Edits to a minibinder against ketoisovalerate oxidoreductase

The target was ketoisovalerate oxidoreductase from Aquificota, represented by a sequence that may be a single domain of the enzyme. Its site was largely helical, with hydrophobic side chains lying among acidic residues and lysines.

Target sequence: MARFEIRIIGTAGQGSITAAIILAKAAVEDGKYATQTALYGAAMRTGVSIGDCIIDNEEIDFPKVINADAIIIQSQEAYDKIKLPSLTGNKDILANVKEGAYVILDKDLVKHNLDTSKYKVIEVPMAKVAAEIVGKRQVMNVVALAALQEITKMLSKEAG

Starting minibinder, 94 residues: DEFFVWTLRALRVITSQILPEREERKMIRRLDPRELMKKMTKKDRKEAKKYIKRFKKYLNQLKSKDPKIRRRAMRELRKLSREYLDFLMRIKNQ

Folding the sequences together gives this model.
Amino acid sequence: MARFEIRIIGTAGQGSITAAIILAKAAVEDGKYATQTALYGAAMRTGVSIGDCIIDNEEIDFPKVINADAIIIQSQEAYDKIKLPSLTGNKDILANVKEGAYVILDKDLVKHNLDTSKYKVIEVPMAKVAAEIVGKRQVMNVVALAALQEITKMLSKEAG
Amino acid sequence: DEFFVWTLRALRVITSQILPEREERKMIRRLDPRELMKKMTKKDRKEAKKYIKRFKKYLNQLKSKDPKIRRRAMRELRKLSREYLDFLMRIKNQ
């Protein structure tokens, strides 16, 4: 698997940064190189938390997300703020998302009009699945992480 | 049933955080819930749903204000995670 850049974006308290940490740790346990970063300072006034993770078969020379291969959107608030980078002047909050990138969002909680010819949109019932397993929707980051693990597994299989 | 596959994928994440041994965590992460579901009999699917209910019980107990309840729940989750891994491995090998 070549360098794979992941950004998890959600409202503060949805566990975006925790999910990125868990993903990076799992990748290292599986023999990959990984970095994890968080945008605490950039997110402090926006109400949005951003967890970034990069996974690679080789050492990571530049440990910042430049062009996301997968982006997780855990709330409508997070989605709305992605759409306004040029209007906010806050390009540093949002990395560029590659054409053909995976965009993963909650099937029920996030309304969107993303161009499916440009993005591989995956709608996951994150809150409903979280409620089924834990009885509370607040742990939906576990389902987001499950979706990311499926995507990274698919890419590793294709590369190998 | 896509909802069931997503539930199994989420449970794989949860168990990989609970399993105490690195090799167990690696093993469960390598399992493919969609492929496992294809191998499940009706009896296996019922057993999997029982595991989900048992996980739900103890995961909810981790939210208790009583630290004794939280500690017992974690011990039970560790045992349950190993039982669940063994169950999935049996399905993979059948």
């Amino acid at each position: 698997m070549a360098r794979f850049e992941i950004r998890i974006i959600g409202t503060a308290g949805q566990g975006s940064i925790t999910a990125a940490i868990i993903l990076a740790k799992a990748a290292v346990e599986d023999g990959k190189y990984a970095t994890q970063t968080a945008l605490y300072g950039a997110a402090m006034r926006t109400g949005v938390s951003i967890g970034d993770c990069i996974i690679d078969n080789e050492e990571i020379d530049f440990p910042k997300v430049i062009n996301a291969d997968a982006i997780i959107i855990q709330s409508q608030e997070a989605y709305d703020k992605i759409k306004l980078p040029s209007l906010t002047g806050n390009k540093d909050i949002l990395a560029n998302v590659k054409e053909g990138a995976y965009v993963i969002l909650d099937k029920d909680l996030v309304k969107h009009n993303l161009d499916t010819s440009k993005y591989k949109v995956i709608e996951v019932p994150m809150a409903k699945v979280a409620a089924e397993i834990v009885g509370k929707r607040q742990v939906m980051n576990v389902v987001a992480l499950a979706a990311l693990q499926e995507i990274t597994k698919m890419l590793s299989k294709e590369a190998g | 049933d896509e909802f069931f596959v997503w539930t199994l994928r989420a449970l794989r994440v949860i168990t990989s955080q609970i399993l105490p041994e690195r090799e167990e965590r690696k093993m469960i992460r390598r399992l493919d819930p969609r492929e496992l579901m294809k191998k499940m009999t009706k009896k296996d699917r019922k057993e999997a749903k029982k595991y989900i209910k048992r996980f739900k019980k103890y995961l909810n107990q981790l939210k208790s204000k009583d630290p004794k309840i939280r500690r017992r729940a974690m011990r039970e989750l560790r045992k349950l995670s190993r039982e669940y891994l063994d169950f999935l491995m049996r399905i993979k090998n059948q």

The hydrophobic part of the site included target V129, I133, V134, V142, V143 and A146, and the acidic residues were E29, D30, E132 and E150. The binder met them mainly with helices 1, 2 and 4. All structures and binding effects here were computed, and experiments would be needed to confirm them. Each step made one edit to the working design, meaning the best design up to that point.

The first step, V5→F, changed a valine in binder helix 1 that had no lasting contact with the target. It was predicted to diminish binding greatly and was dropped. The phenylalanine found no stable partner on the target either, so the contacts did not explain the loss.

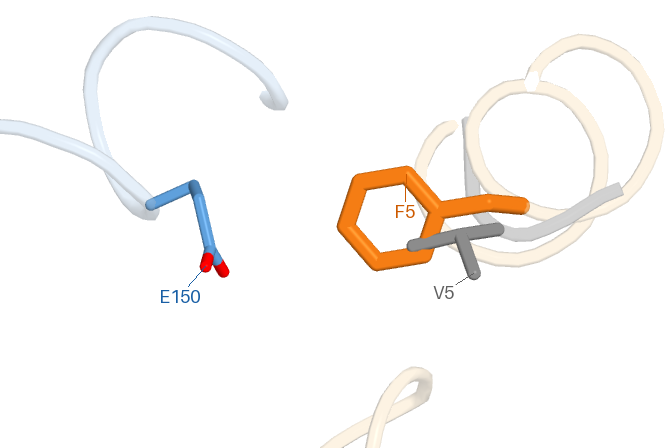
V5→F near target E150, with the old side chain in gray, the new one in orange and the target in blue. Dashes in these pictures mark polar contacts in a single prediction; some don't hold up in repeat predictions, and the text doesn't count them.

In binder helix 2, R25→H replaced an arginine that formed a salt bridge with target E29. Predicted binding diminished, and R25 stayed. Histidine made a hydrogen bond to E29, while binder R29 lost its packing against target A26. Being shorter and mostly uncharged, histidine probably could not match the attraction between arginine and the carboxylate.

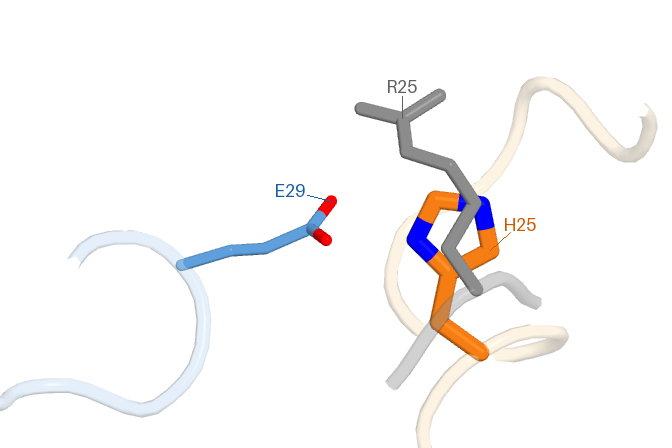
R25→H shown with target E29.

Next, N60→D altered a helix 4 asparagine that was hydrogen-bonded to the backbone of target V134. Binding was predicted to remain about the same, and the edit was not kept. Aspartate, which lacks the amide's hydrogen-bond donor, held no persistent target contact, suggesting that the original bond contributed little.

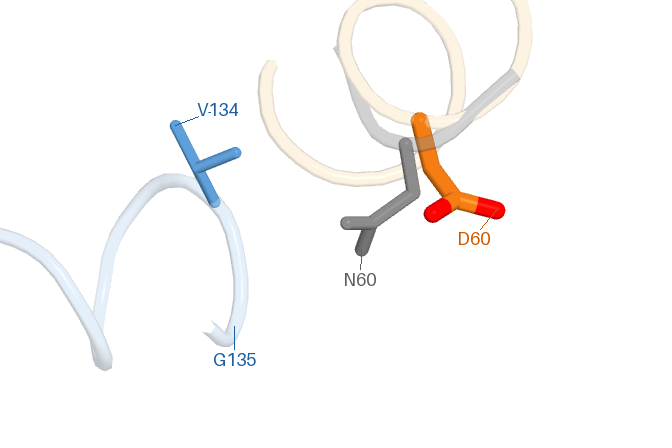
N60→D beside target V134 and G135.

The edit A10→K lengthened a helix 1 residue that lightly brushed target V129, I133, V142, V143 and A146. It was predicted to diminish binding severely, so alanine remained. The variant could not be placed on the target with confidence. A long, charged side chain was presumably hard to accommodate among these hydrophobic residues.

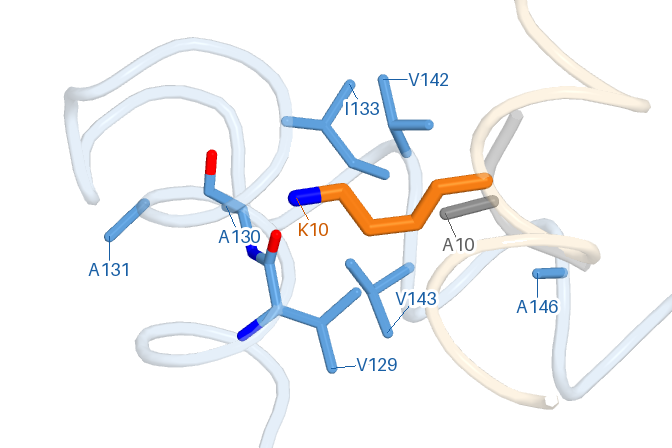
A10→K laid onto the earlier design's pose, among target residues including V129, I133, V142 and V143.

With K26→R, arginine replaced a helix 2 lysine that only grazed target E29 and D30. Predicted binding was essentially unchanged, and the starting sequence remained the working design. The arginine did form a salt bridge with D30, but an ion pair at the margin of an interface may gain little over contact with water.

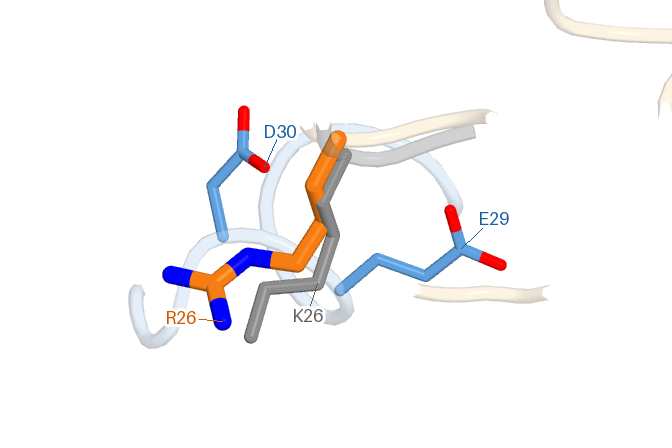
K26→R with target E29 and D30.

In helix 4, K56→R exchanged a lysine that rested against target I133 and V134. The edit was predicted to boost binding and entered the working design. Arginine preserved that packing and added a hydrogen bond to the backbone of target E132. Binder K63 also gained a hydrogen bond to target Q138, although it came near the like charge of target K136. The likely advantage was that arginine's broad guanidinium group could reach a backbone carbonyl while its stem still covered the hydrophobic residues.

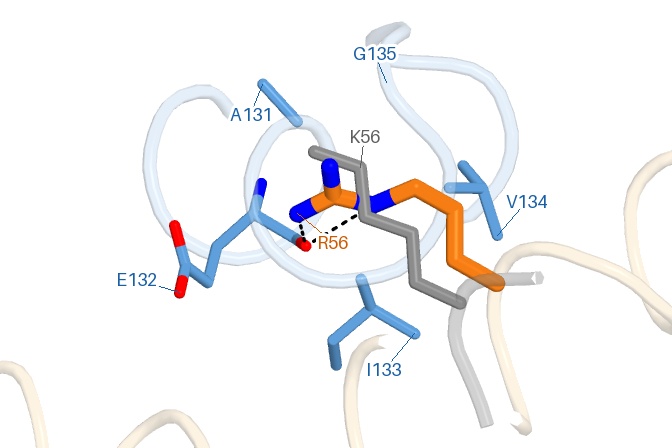
K56→R alongside target residues A131 to G135.

The following step, T7→V, changed a helix 1 threonine that lay against target I133. A boost in binding was predicted, and V7 was carried forward with R56. Valine packed against target V129 and E132 as well as I133. Binder R56 gained a hydrogen bond to the I133 backbone, and binder D32 was no longer close to the like-charged target E150. Exchanging a hydroxyl for a methyl group probably suited this nonpolar patch while barely altering the side chain's size.

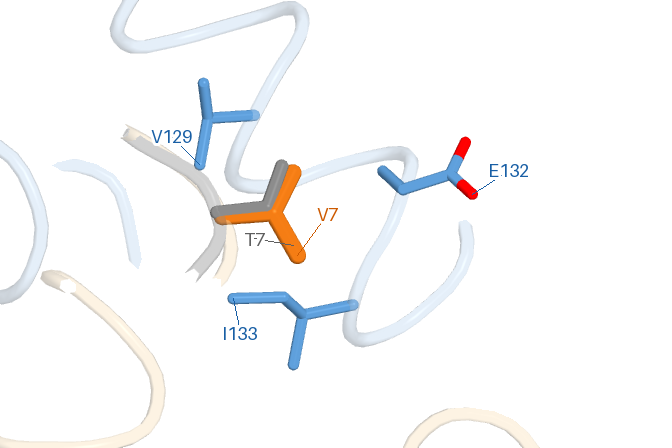
T7→V with target V129, E132 and I133.

F3→Y added a hydroxyl to the helix 1 ring that sat against target K128, V129 and E132. This was predicted to diminish binding, and F3 was retained. Tyrosine kept the packing and formed hydrogen bonds to E132 and the K128 backbone. However, binder R56 lost its bond to the target I133 backbone, and binder D32 again approached target E150. The new bonds may not have repaid these changes and the cost of stripping water from the hydroxyl.

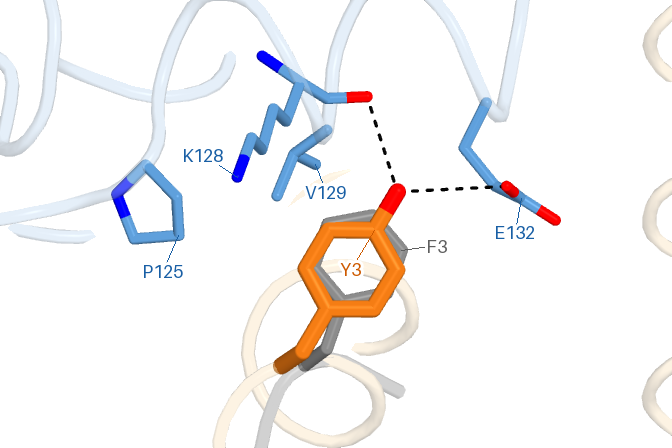
F3→Y among target P125, K128, V129 and E132.

A10→L introduced leucine in place of the helix 1 alanine, which in the working design now nestled against target V143. Predicted binding diminished sharply, and the edit was discarded. Leucine contacted target V129, I133, V139, V142 and V143, and binder W6 and L11 gained packing, but binder V13 came away from target L145 and A146. The added bulk probably shifted the helix in its seat, so hydrophobic character alone did not seem sufficient here.

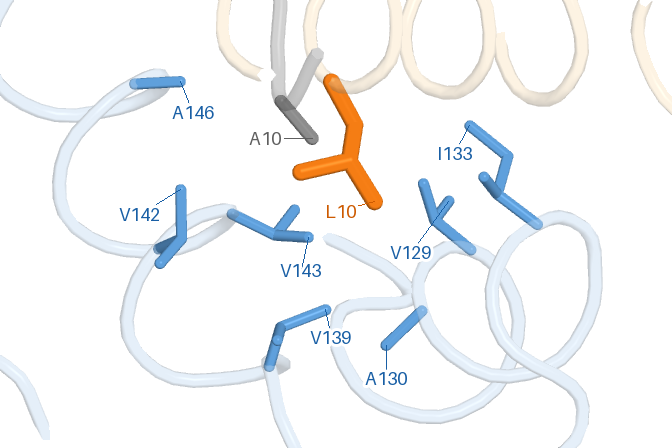
A10→L surrounded by target residues including V129, I133, V139, V142 and V143.

The step R56→I replaced the helix 4 arginine that covered target I133 and V134 and bonded to the backbone of E132 and I133. It was predicted to diminish binding by a large margin, leaving R56 in place. Isoleucine kept only the packing with I133. Binder A10 also lost contact with target V143, and binder N60 its bond to V134. A short, branched hydrocarbon apparently could supply neither the reach nor the hydrogen bonds of arginine.

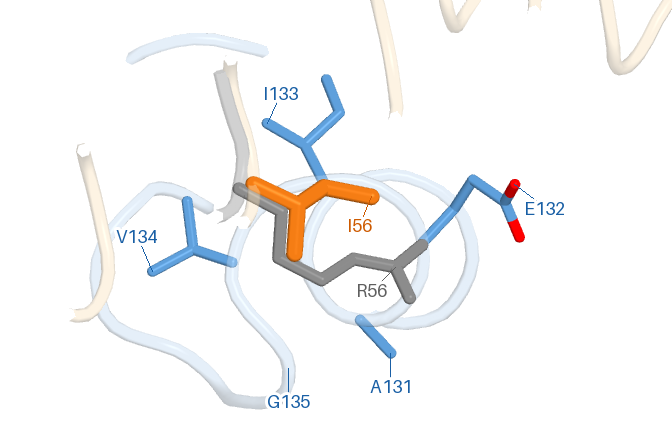
R56→I next to target residues A131 to G135.

K26→R was then made on the design carrying V7 and R56, where the helix 2 lysine still only skirted target E29 and D30. No appreciable change in binding was predicted, and K26 stayed. Arginine formed a salt bridge with D30 and a hydrogen bond to the E29 backbone, while binder D32 drew near target E150. The added polar contacts again seemed to bring little net benefit.

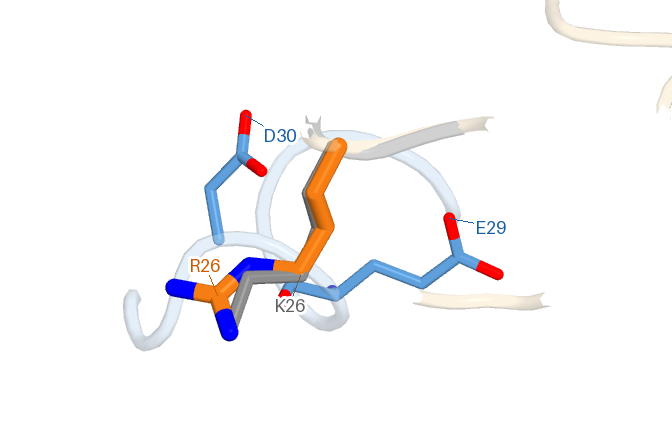
K26→R beside target E29 and D30.

A10→Q put a neutral, polar side chain where the helix 1 alanine met target V143. Binding was predicted to diminish greatly, and the working design kept alanine. No reliable bound arrangement emerged, so new contacts could not be assigned. Since charged, hydrophobic and polar replacements had all fared badly, their greater size was the most plausible common cause.

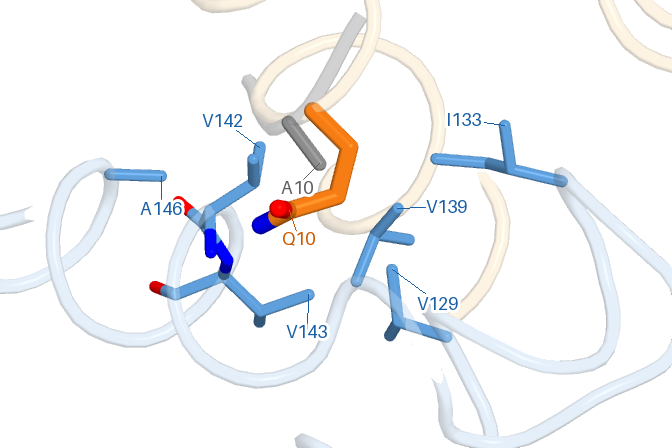
A10→Q laid onto the earlier design's pose, with target V129, I133, V139, V142, V143 and A146.

In helix 4, I52→T changed an isoleucine in glancing contact with target E132 and I133. Predicted binding held roughly steady, and the edit was not adopted. Threonine touched the same residues just as lightly. Binder L11 gained packing on I133, whereas binder V7 lost it with target V129 and I133, and binder A10 with target V143. These shifts may have been small or mutually compensating.

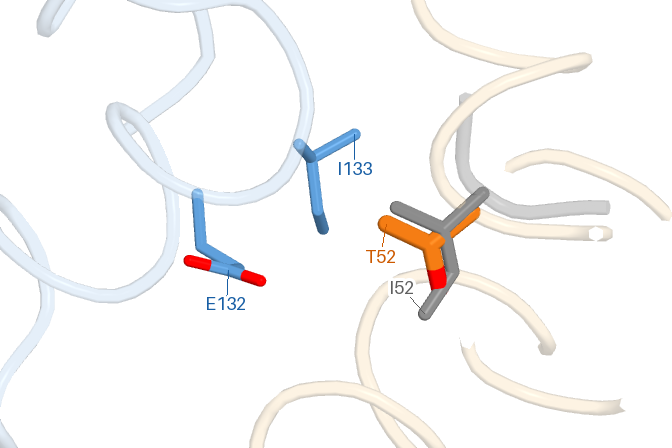
I52→T near target E132 and I133.

R56→V placed valine at the helix 4 position where arginine lay over target I133 and V134 and donated hydrogen bonds to the E132 and I133 backbone. The edit was predicted to diminish binding steeply and was set aside. The variant's placement on the target was too uncertain to interpret. As with isoleucine, the likely problem was a side chain with too little length and no donor group.

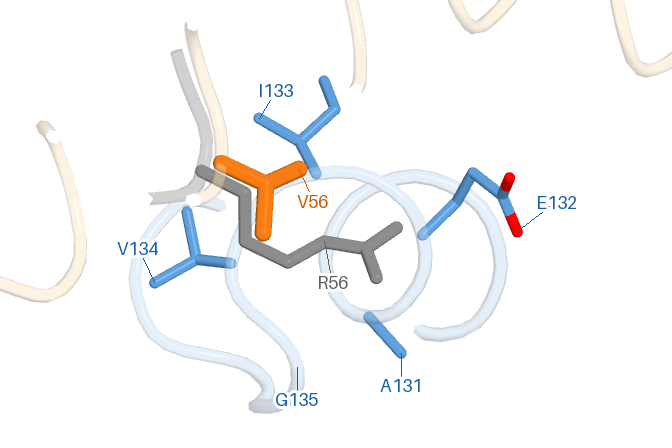
R56→V shown with target residues A131 to G135.

The edit L11→F enlarged a helix 1 leucine that just reached target I133. It was predicted to leave binding much as before, and L11 remained. The ring packed against I133, as did binder I52, but binder R56 lost its packing there, and binder L59 and N60 lost their contacts with target V134. The phenylalanine appeared to trade one set of contacts for another.

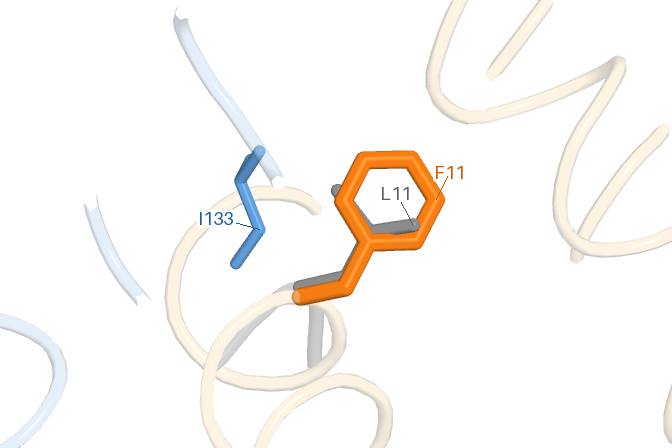
L11→F with target I133.

R25→E reversed the charge of the helix 2 residue that was salt-bridged to target E29. Binding was predicted to diminish, and arginine was kept. The glutamate sat close to the negative charge of E29, and binder R29 lost the hydrogen bond from its backbone to target K153. Together with the histidine result, this suggested that the position benefited from a positive charge.

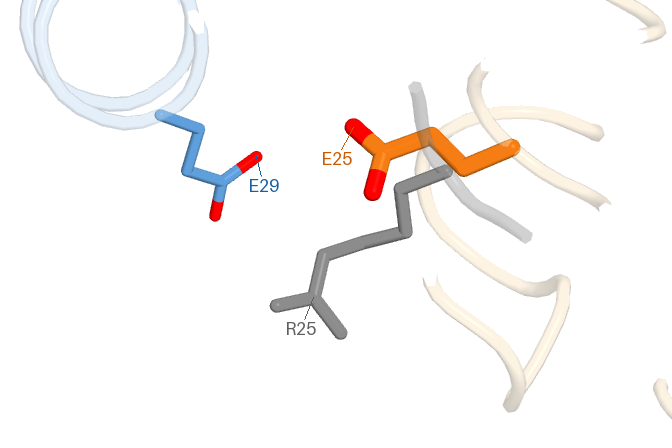
R25→E beside target E29.

The best design overall carried T7→V/K56→R, which together were predicted to boost binding greatly over the start. Its interface was modelled with confidence.

Final sequence: DEFFVWVLRALRVITSQILPEREERKMIRRLDPRELMKKMTKKDRKEAKKYIKRFRKYLNQLKSKDPKIRRRAMRELRKLSREYLDFLMRIKNQ

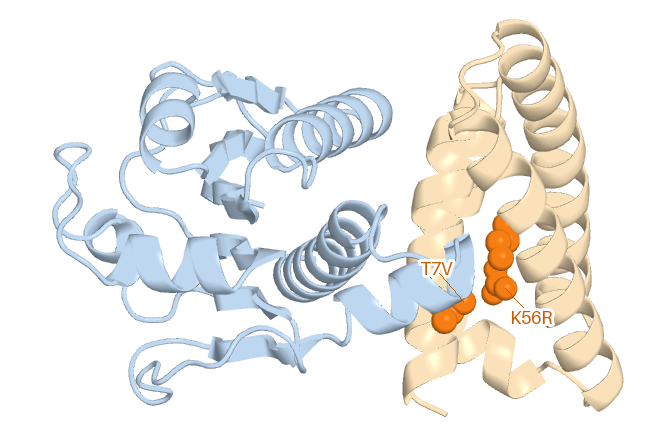
The whole final complex, with the target in pale blue, the binder in pale orange and the side chains changed by T7→V/K56→R as orange spheres.

The predictions favored a binder whose helix 1 fitted closely against the target's hydrophobic surface. That meant a small alanine at position 10, facing target V143, and nonpolar valine over threonine at position 7, beside target V129 and I133. Phenylalanine was preferred to tyrosine at position 3. Binder W6, V13 and I14 extended this packing, and R9 and R12 paired with target E150, although no edit tested these positions. In helix 4, arginine was the best residue tried at position 56, probably because it combined packing on target I133 and V134 with bonds to the target backbone. In helix 2, the predictions favored arginine at position 25 opposite target E29, with the untested R29 bridging to target E29 and D30.

The changes to avoid, on these predictions, were larger side chains at binder position 10, short branched hydrophobic ones at 56, loss of the positive charge at 25 and, for reasons the contacts did not reveal, phenylalanine at 5. The edits tried at binder positions 11, 26, 52 and 60 made little difference, and extra contacts alone were a poor guide to predicted binding.